Researcher: The target is RsmD, a 16S rRNA methyltransferase from Alphaproteobacteria: MRIIGGEYKGKNLLTLKGKDVRPTSNKVRQSIFNILEHNINWSGFGEKKVIDLFAGTGGMGFEALSRGAESVVFIDVLSTALEIIQINAKKLRIPRSFITVKCDVRNRLLQPIKGFCPANIVFIDPPYGKNLMTSSLNSLSHQGWLEEGAICICEMEANKNLKRTAQFGVVDRRFYGNTQVYFLKFNCRK

The starting minibinder is: MTEAEQEREIDKLQRSAMALVGALAEAGYIVSVDADGDKVTIAFRRDDEEEPRRIVMRAPRAQ

Structure prediction before any mutation:
């Protein structure tokens, strides 16, 4: 996996091996970040606090850091994925702008972390077929993880419907073969 | 202890643990967290250290 833009452009990241690992392609990741920067209408990722939920080996979070994000919280249930994230961060000499969290989101999402929350951007890419997207969005909104106007980038199977509360409005929606990506804007007052 | 009481104790544990995580990160440590129900393990280290130090925090368990 290769970082596409920003300070670490072209750097290779270690990844997990195996048939059960579904990496986002470089093309899809590039498209997501191009849309995200356009939808924010700002000068980039500066001062943005990021959550990479179901992080895997951290491709989305590392891309955000490379583009200037202030911080990333990487959350996954797999200790091996989080160990690879720590190795990649050390290899890139990434400053102390990240935390790794081992947590099974099916049971309970952690309480927000001071200094890293509320977040401006959340990447959510749960394993397919486990119905984790809606519960993840509900936990983020109810537990104070999200800043007003935060963008949630939700990757899911193309033939599935997204169920969401009125607090999340769809800003953009794209299809990449058998995958779709929703860009949701959070409004805490609804 | 009821399930509701245990959930409140886990919430208290997590709030305390996450406050400590935030303080360690602010003090310049690289931090990793393992949250496992009624147990939270916080590992933290400096940039130039290979081995992290660990703090384990627990909530009371239901009998």
């Amino acid at each position: 996996m290769r970082i596409i833009g920003g300070e670490y452009k072209g750097k290779n990241l270690l990844t997990l091996k195996g048939k059960d690992v579904r990496p986002t392609s470089n093309k899809v990741r590039q498209s997501i970040f191009n849309i995200l920067e356009h939808n924010i209408n700002w000068s980039g990722f500066g001062e943005k606090k990021v959550i990479d939920l179901f992080a895997g080996t951290g491709g989305m979070g590392f891309e955000a850091l490379s583009r200037g994000a202030e911080s990333v919280v990487f959350i996954d249930v797999l200790s091996t994925a989080l160990e690879i994230i720590q190795i990649n961060a050390k290899k890139l000499r990434i400053p102390r702008s990240f935390i790794t969290v081992k947590c099974d989101v099916r049971n309970r999402l952690l309480q927000p972390i001071k200094g890293f929350c509320p977040a401006n951007i959340v990447f959510i890419d749960p394993p397919y077929g486990k119905n984790l997207m809606t519960s993840s969005l509900n936990s983020l909104s109810h537990q104070g993880w999200l800043e007003e106007g935060a963008i949630c980038i939700c990757e899911m199977e193309a033939n599935k419907n997204l169920k969401r509360t009125a607090q999340f409005g769809v800003v953009d929606r794209r299809f990449y073969g058998n995958t779709q990506v929703y860009f949701l804007k959070f409004n805490c007052r609804k | 202890m009821t399930e509701a009481e245990q959930e409140r104790e886990i919430d208290k544990l997590q709030r305390s643990a996450m406050a400590l995580v935030g303080a360690l990160a602010e003090a310049g440590y690289i931090v990793s967290v393992d949250a496992d129900g009624d147990k939270v393990t916080i590992a933290f280290r400096r940039d130039d250290e290979e081995e992290p130090r660990r703090i384990v925090m627990r909530a009371p368990r239901a009998q």

Where do they meet?

Modeller: The binder's first strand pairs with the target's strand at Thr100 and Lys102, while its first helix lies against Ile99 and the loop from Arg108 to Phe116. The binder has 63 residues, so all higher numbers belong to the target. Every structure and outcome here is computed, and none has been measured.

Researcher: After I10Y+G28W+S32N, how well does it bind?

Modeller: Far less well, by prediction, so the start remains the running best. Tyr10 largely gives up isoleucine's contact with Arg108, Trp28 finds no steady partner, and Ile30 moves from Phe98 to Ile99. Asn32 gains a hydrogen bond to Thr100, but the three effects cannot be separated.

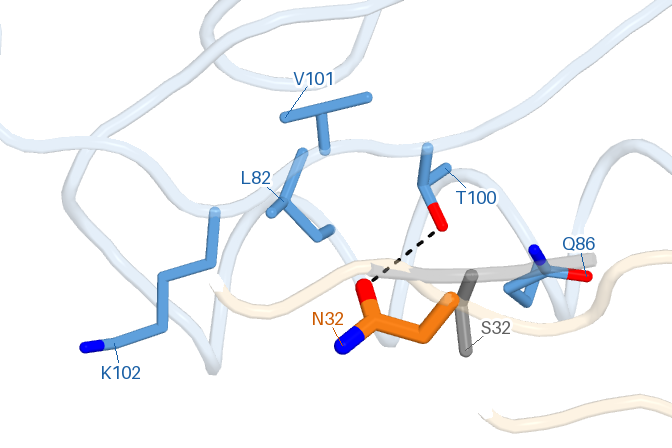
S32N near Gln86 and Thr100, with the old side chain gray, the new one orange and target residues blue. Only one of the repeated predictions is pictured each time, with dashes for its possible hydrogen bonds; a bond that most other predictions lack is treated as absent in the text.

Researcher: Is binding lost with Q14E+D34E+E50D?

Modeller: No, it's predicted to hold, and the start stays. Glu14 gains a salt bridge to Arg108 but lacks glutamine's hydrogen bond to the Gln111 backbone, and Glu7 and Ile10 leave Arg108. Glu34 and Asp50 preserve the bridges to Lys102 and Lys90.

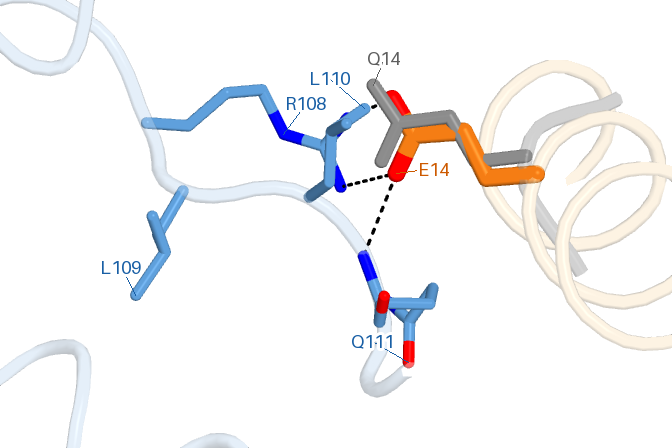
Q14E beside Arg108, Leu110 and Gln111.

Researcher: Would M18G be an upgrade?

Modeller: Yes, a predicted upgrade, and the new running best. Methionine rested against Leu110, Gln111 and Ile113, whereas glycine only grazes the loop. Val21 now reaches Ile113, so removing bulk may let the helix settle closer, even though Glu50's bridge to Lys90 drops out.

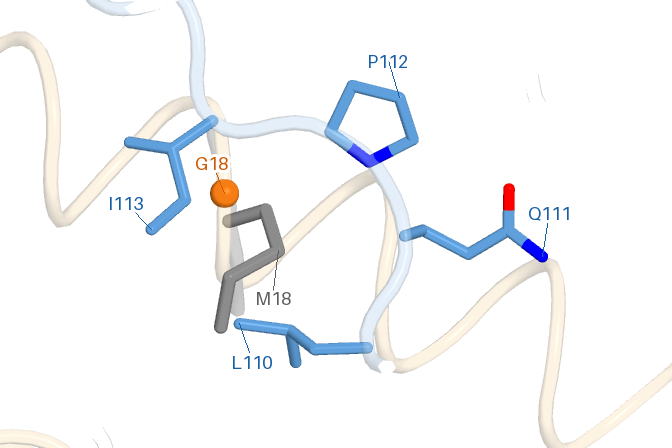
M18G opposite Leu110, Gln111 and Ile113.

Researcher: Is A19N stronger, weaker or unchanged?

Modeller: Unchanged in the prediction, and not kept. Alanine and asparagine both just brush Lys114, suggesting a peripheral position.

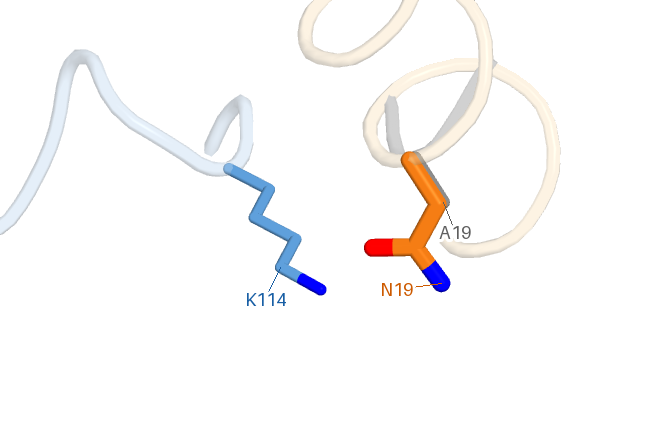
A19N near Lys114.

Researcher: Does Q14E+A19R+S32H reduce affinity?

Modeller: No, predicted affinity rises, and all three join M18G in the running best. Glu14 adds an Arg108 salt bridge, this time retaining the bond to Gln111's backbone. Where serine made little contact, His32 leans on Leu82 and hydrogen-bonds to Thr100. Arg19 only skims Lys114, while Gly18 gains a backbone bond to it. No substitution can take sole credit.

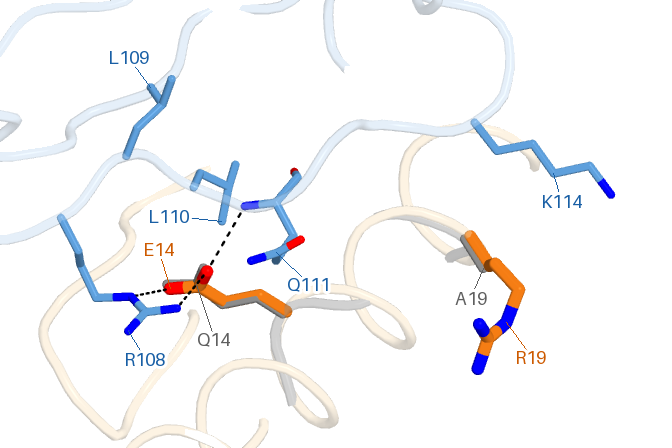
Q14E and A19R along the loop bearing Arg108, Gln111 and Lys114.

Researcher: Is the E14S variant a poorer binder than the running best?

Modeller: Yes, it's modelled as poorer and is dropped. Serine still bonds to Gln111's backbone but loses the Arg108 bridge and the Leu110 contact, presumably for want of charge and reach.

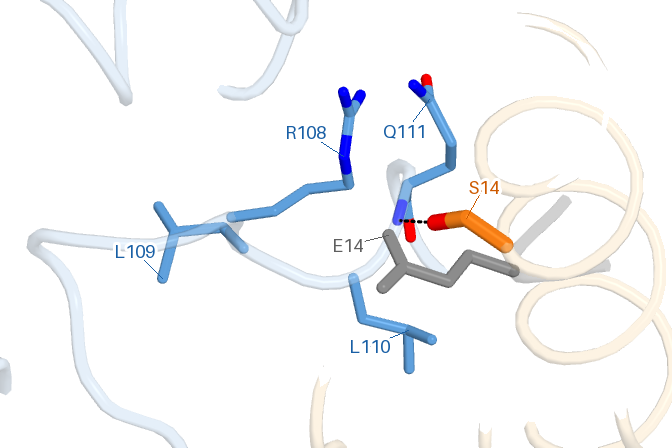
E14S facing Arg108, Leu110 and Gln111.

Researcher: How well does it bind after I30L?

Modeller: Probably about as well, by prediction, so Ile30 stays. Both of these similarly sized hydrophobic side chains sit against Phe98.

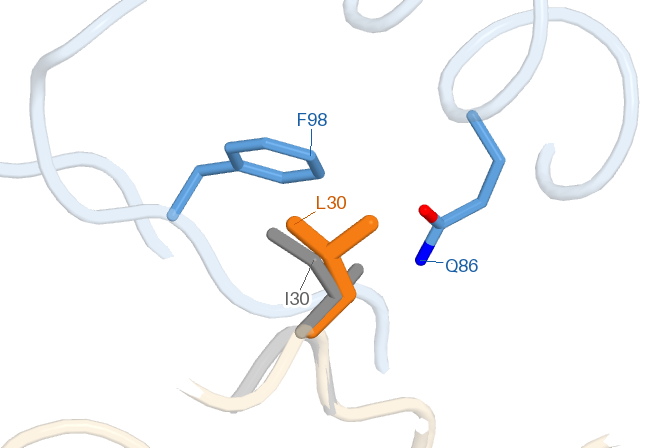
I30L near Gln86 and Phe98.

Researcher: Is binding lost with E14D+A25I+D34N?

Modeller: Yes, predicted binding declines sharply, and the variant is discarded. The shorter Asp14 still pairs with Arg108 but misses Gln111's backbone, and Glu7 and Asp11 lose their Arg108 bridges. Neutral Asn34 forfeits the Lys102 bridge, while Ile25 adds contact with Ile99. The lost charge pairs may matter, though no substitution is isolated.

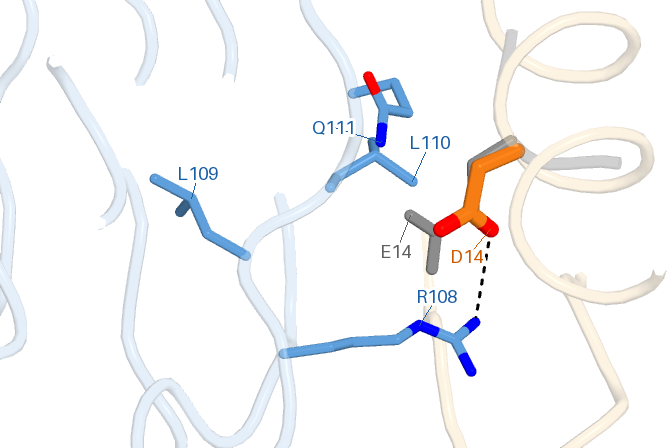
E14D beside Arg108, Leu110 and Gln111.

Researcher: Suppose someone swapped in E14P. Is that an upgrade?

Modeller: No, a large predicted downgrade, so Glu14 stays. Proline holds none of glutamate's contacts, and Glu7, Ile10 and Asp11 all let go of Arg108. Lacking a backbone NH, it probably distorts the helix that presents them.

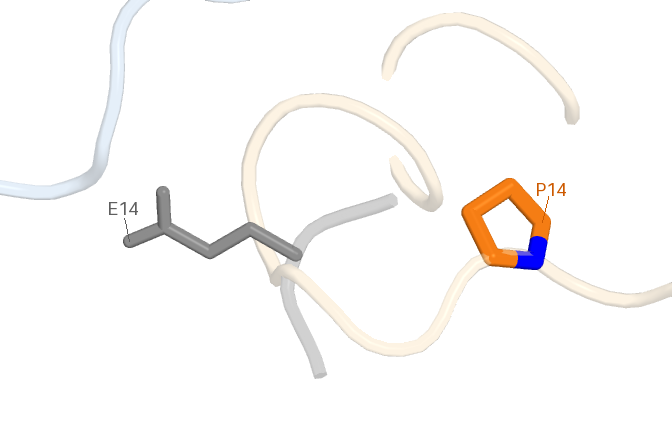
E14P, with the old binder overlaid on the new pose and no target residue near enough to draw.

Researcher: Where does E14I+D34E+E50D fall: stronger, weaker or unchanged?

Modeller: Weaker, as computed, and it is set aside. Ile14 touches Arg108, Leu110 and Gln111 but can form neither glutamate's salt bridge nor its hydrogen bond. Glu34 loses the Lys102 bridge, while Asp50 still pairs with Lys90. The other two substitutions appeared earlier in a neutral variant, which points tentatively to Ile14.

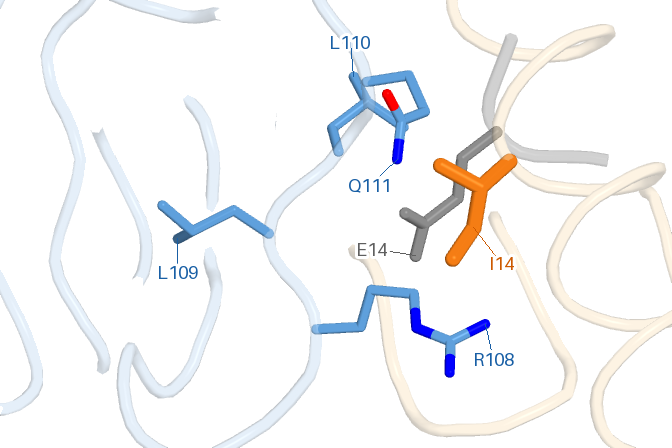
E14I among Arg108, Leu110 and Gln111.

Researcher: Does I10V reduce affinity?

Modeller: No, predicted affinity seems steady, and Ile10 is retained. Valine also rests on Arg108, so isoleucine's extra carbon appears dispensable.

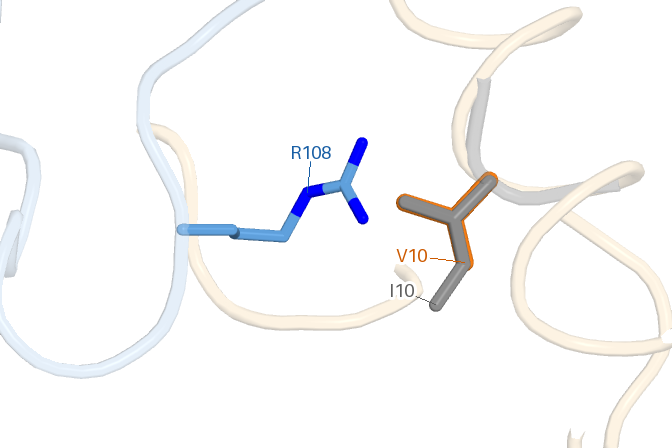
I10V next to Arg108.

Researcher: Is V33L poorer than the running best?

Modeller: No, it's predicted to be equivalent and isn't adopted. Leucine preserves the Val101 contact and the backbone bonds to Thr100 and Lys102. Gly18's bond to Lys114 disappears, suggesting it is not essential.

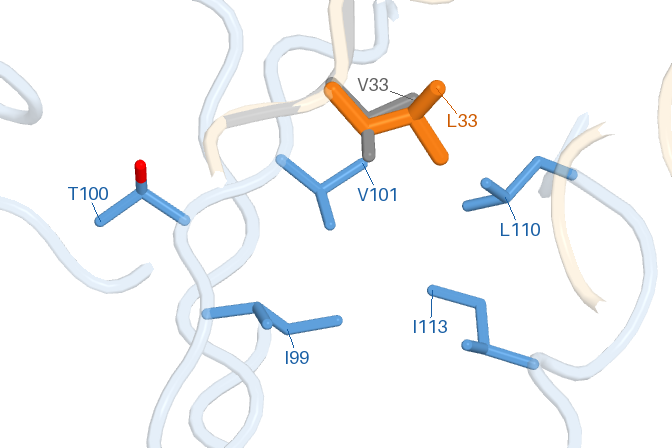
V33L near Val101, Leu110 and Ile113.

Researcher: After V31Y, how well does it bind?

Modeller: Much less well in the model, so Val31 stays. Tyrosine reaches Ile99 and Phe116, but its backbone bonds to Gln86 instead of Thr100. Fitting the ring in probably pulls this end of the strand away from its partner.

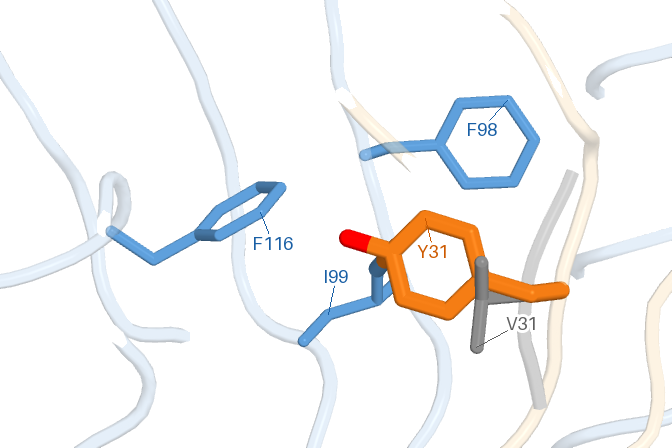
V31Y beside Phe98, Ile99 and Phe116.

Researcher: And is binding lost with V31N?

Modeller: No, it's predicted to be preserved, leaving the running best as it is. Asparagine keeps the Thr100 backbone bond and touches Ile99. Compact size seems to matter more here than hydrophobicity.

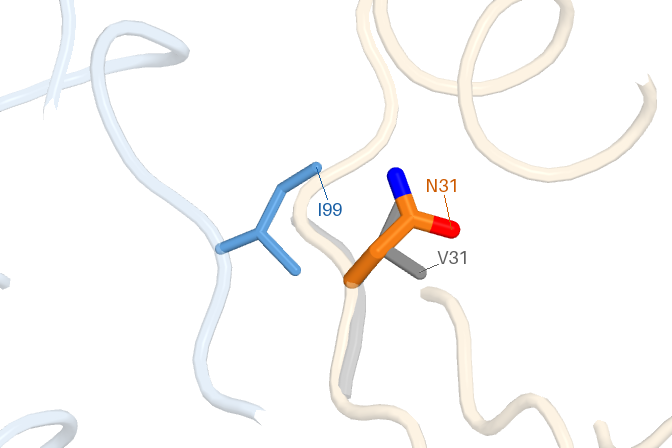
V31N next to Ile99.

Researcher: Would R19D+V21A+V33L be an upgrade?

Modeller: No, more of a wash by prediction, and nothing carries forward. Asp19 makes closer contact with Lys114 than arginine does. Ala21 gives up most of valine's contact with Ile99 and Ile113, but Ala25 and Val31 pick up Ile99 and Leu33 reaches Ile113, which may compensate.

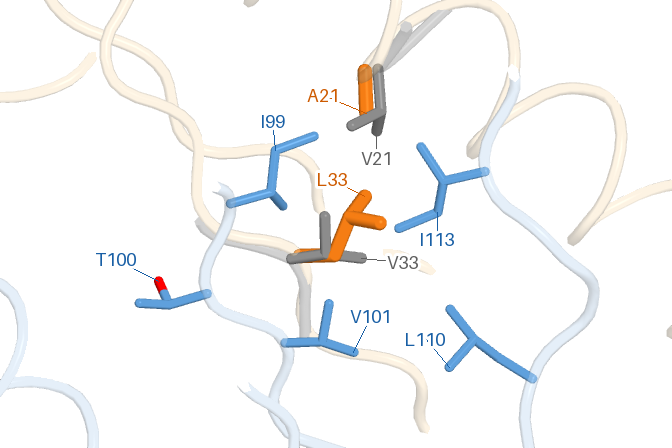
V33L and V21A around Ile99, Val101 and Ile113.

Researcher: Sort R19H+V21Y+V33A: stronger, weaker or no change?

Modeller: Far weaker in the prediction, so it is dropped. His19 has no lasting contact, Tyr21 keeps Ile113 but loses Ile99, and Ala33 loses Val101 and the Lys102 backbone bond. The binder shifts, taking Glu7 and Ile10 off Arg108. A bulky ring combined with a shrunken strand residue may fit this patch badly, but neither is tested alone.

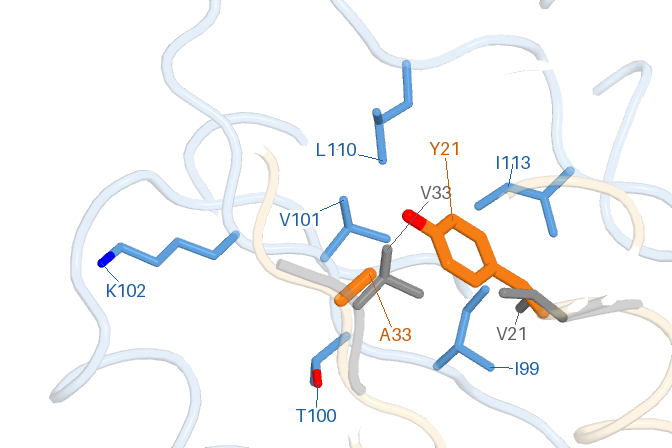
V33A and V21Y near Ile99, Val101, Lys102 and Ile113.

Researcher: Does E7S reduce affinity?

Modeller: No, computed affinity holds steady, and Glu7 stays. Serine gives up the Arg108 salt bridge, but Asp11 and Glu14 keep theirs, which may make Glu7 redundant.

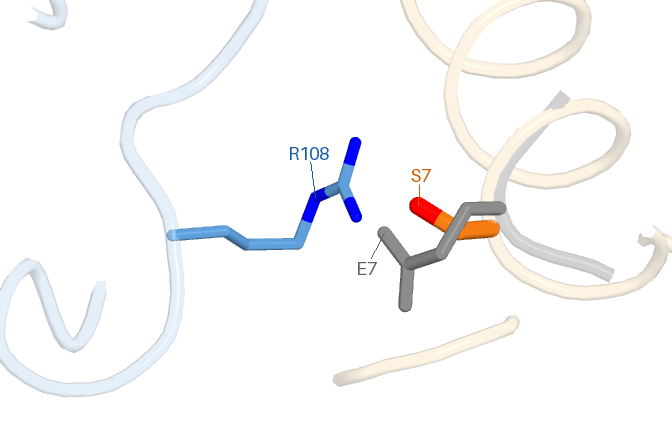
E7S near Arg108.

Researcher: Which design comes out best?

Modeller: The one carrying Q14E+M18G+A19R+S32H, which has a confidently modelled interface and is predicted to bind better than the start: MTEAEQEREIDKLERSAGRLVGALAEAGYIVHVDADGDKVTIAFRRDDEEEPRRIVMRAPRAQ

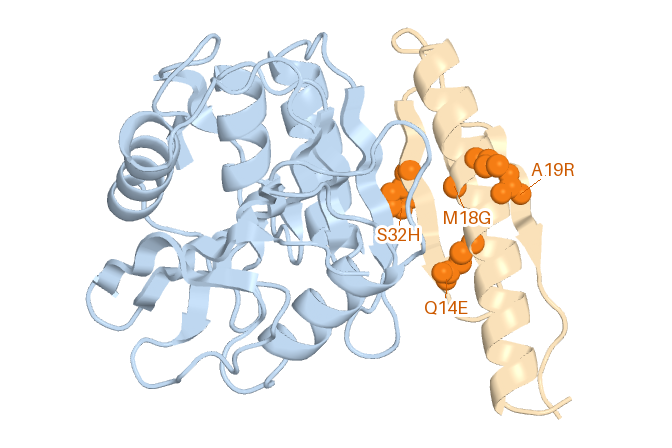
The final complex, with the target pale blue, the binder pale orange and side chains that differ from the start as orange spheres.

Researcher: So what does this target want from a binder?

Modeller: The predictions favor an intact strand pairing, with binder residues 31, 33 and 35 bonded to the backbone of Thr100 and Lys102. That goes with a compact side chain at 31, valine or leucine at 33, and isoleucine or leucine at 30 against Phe98. His32 and an acid at 34 facing Lys102 belong to the best design, though neither is tested alone.

On the helix, they favor glutamate at 14, which spans Arg108, Leu110 and Gln111, supported by Asp11 and by isoleucine or valine at 10. Glycine is preferred to methionine at 18, and modest hydrophobic side chains at 21 and 33 cover Ile99, Val101 and Ile113. Positions 7 and 19 look tolerant. The predictions argue against serine or proline at 14, tyrosine at 31 and, less certainly, other bulky aromatics at the interface or shedding several salt bridges at once.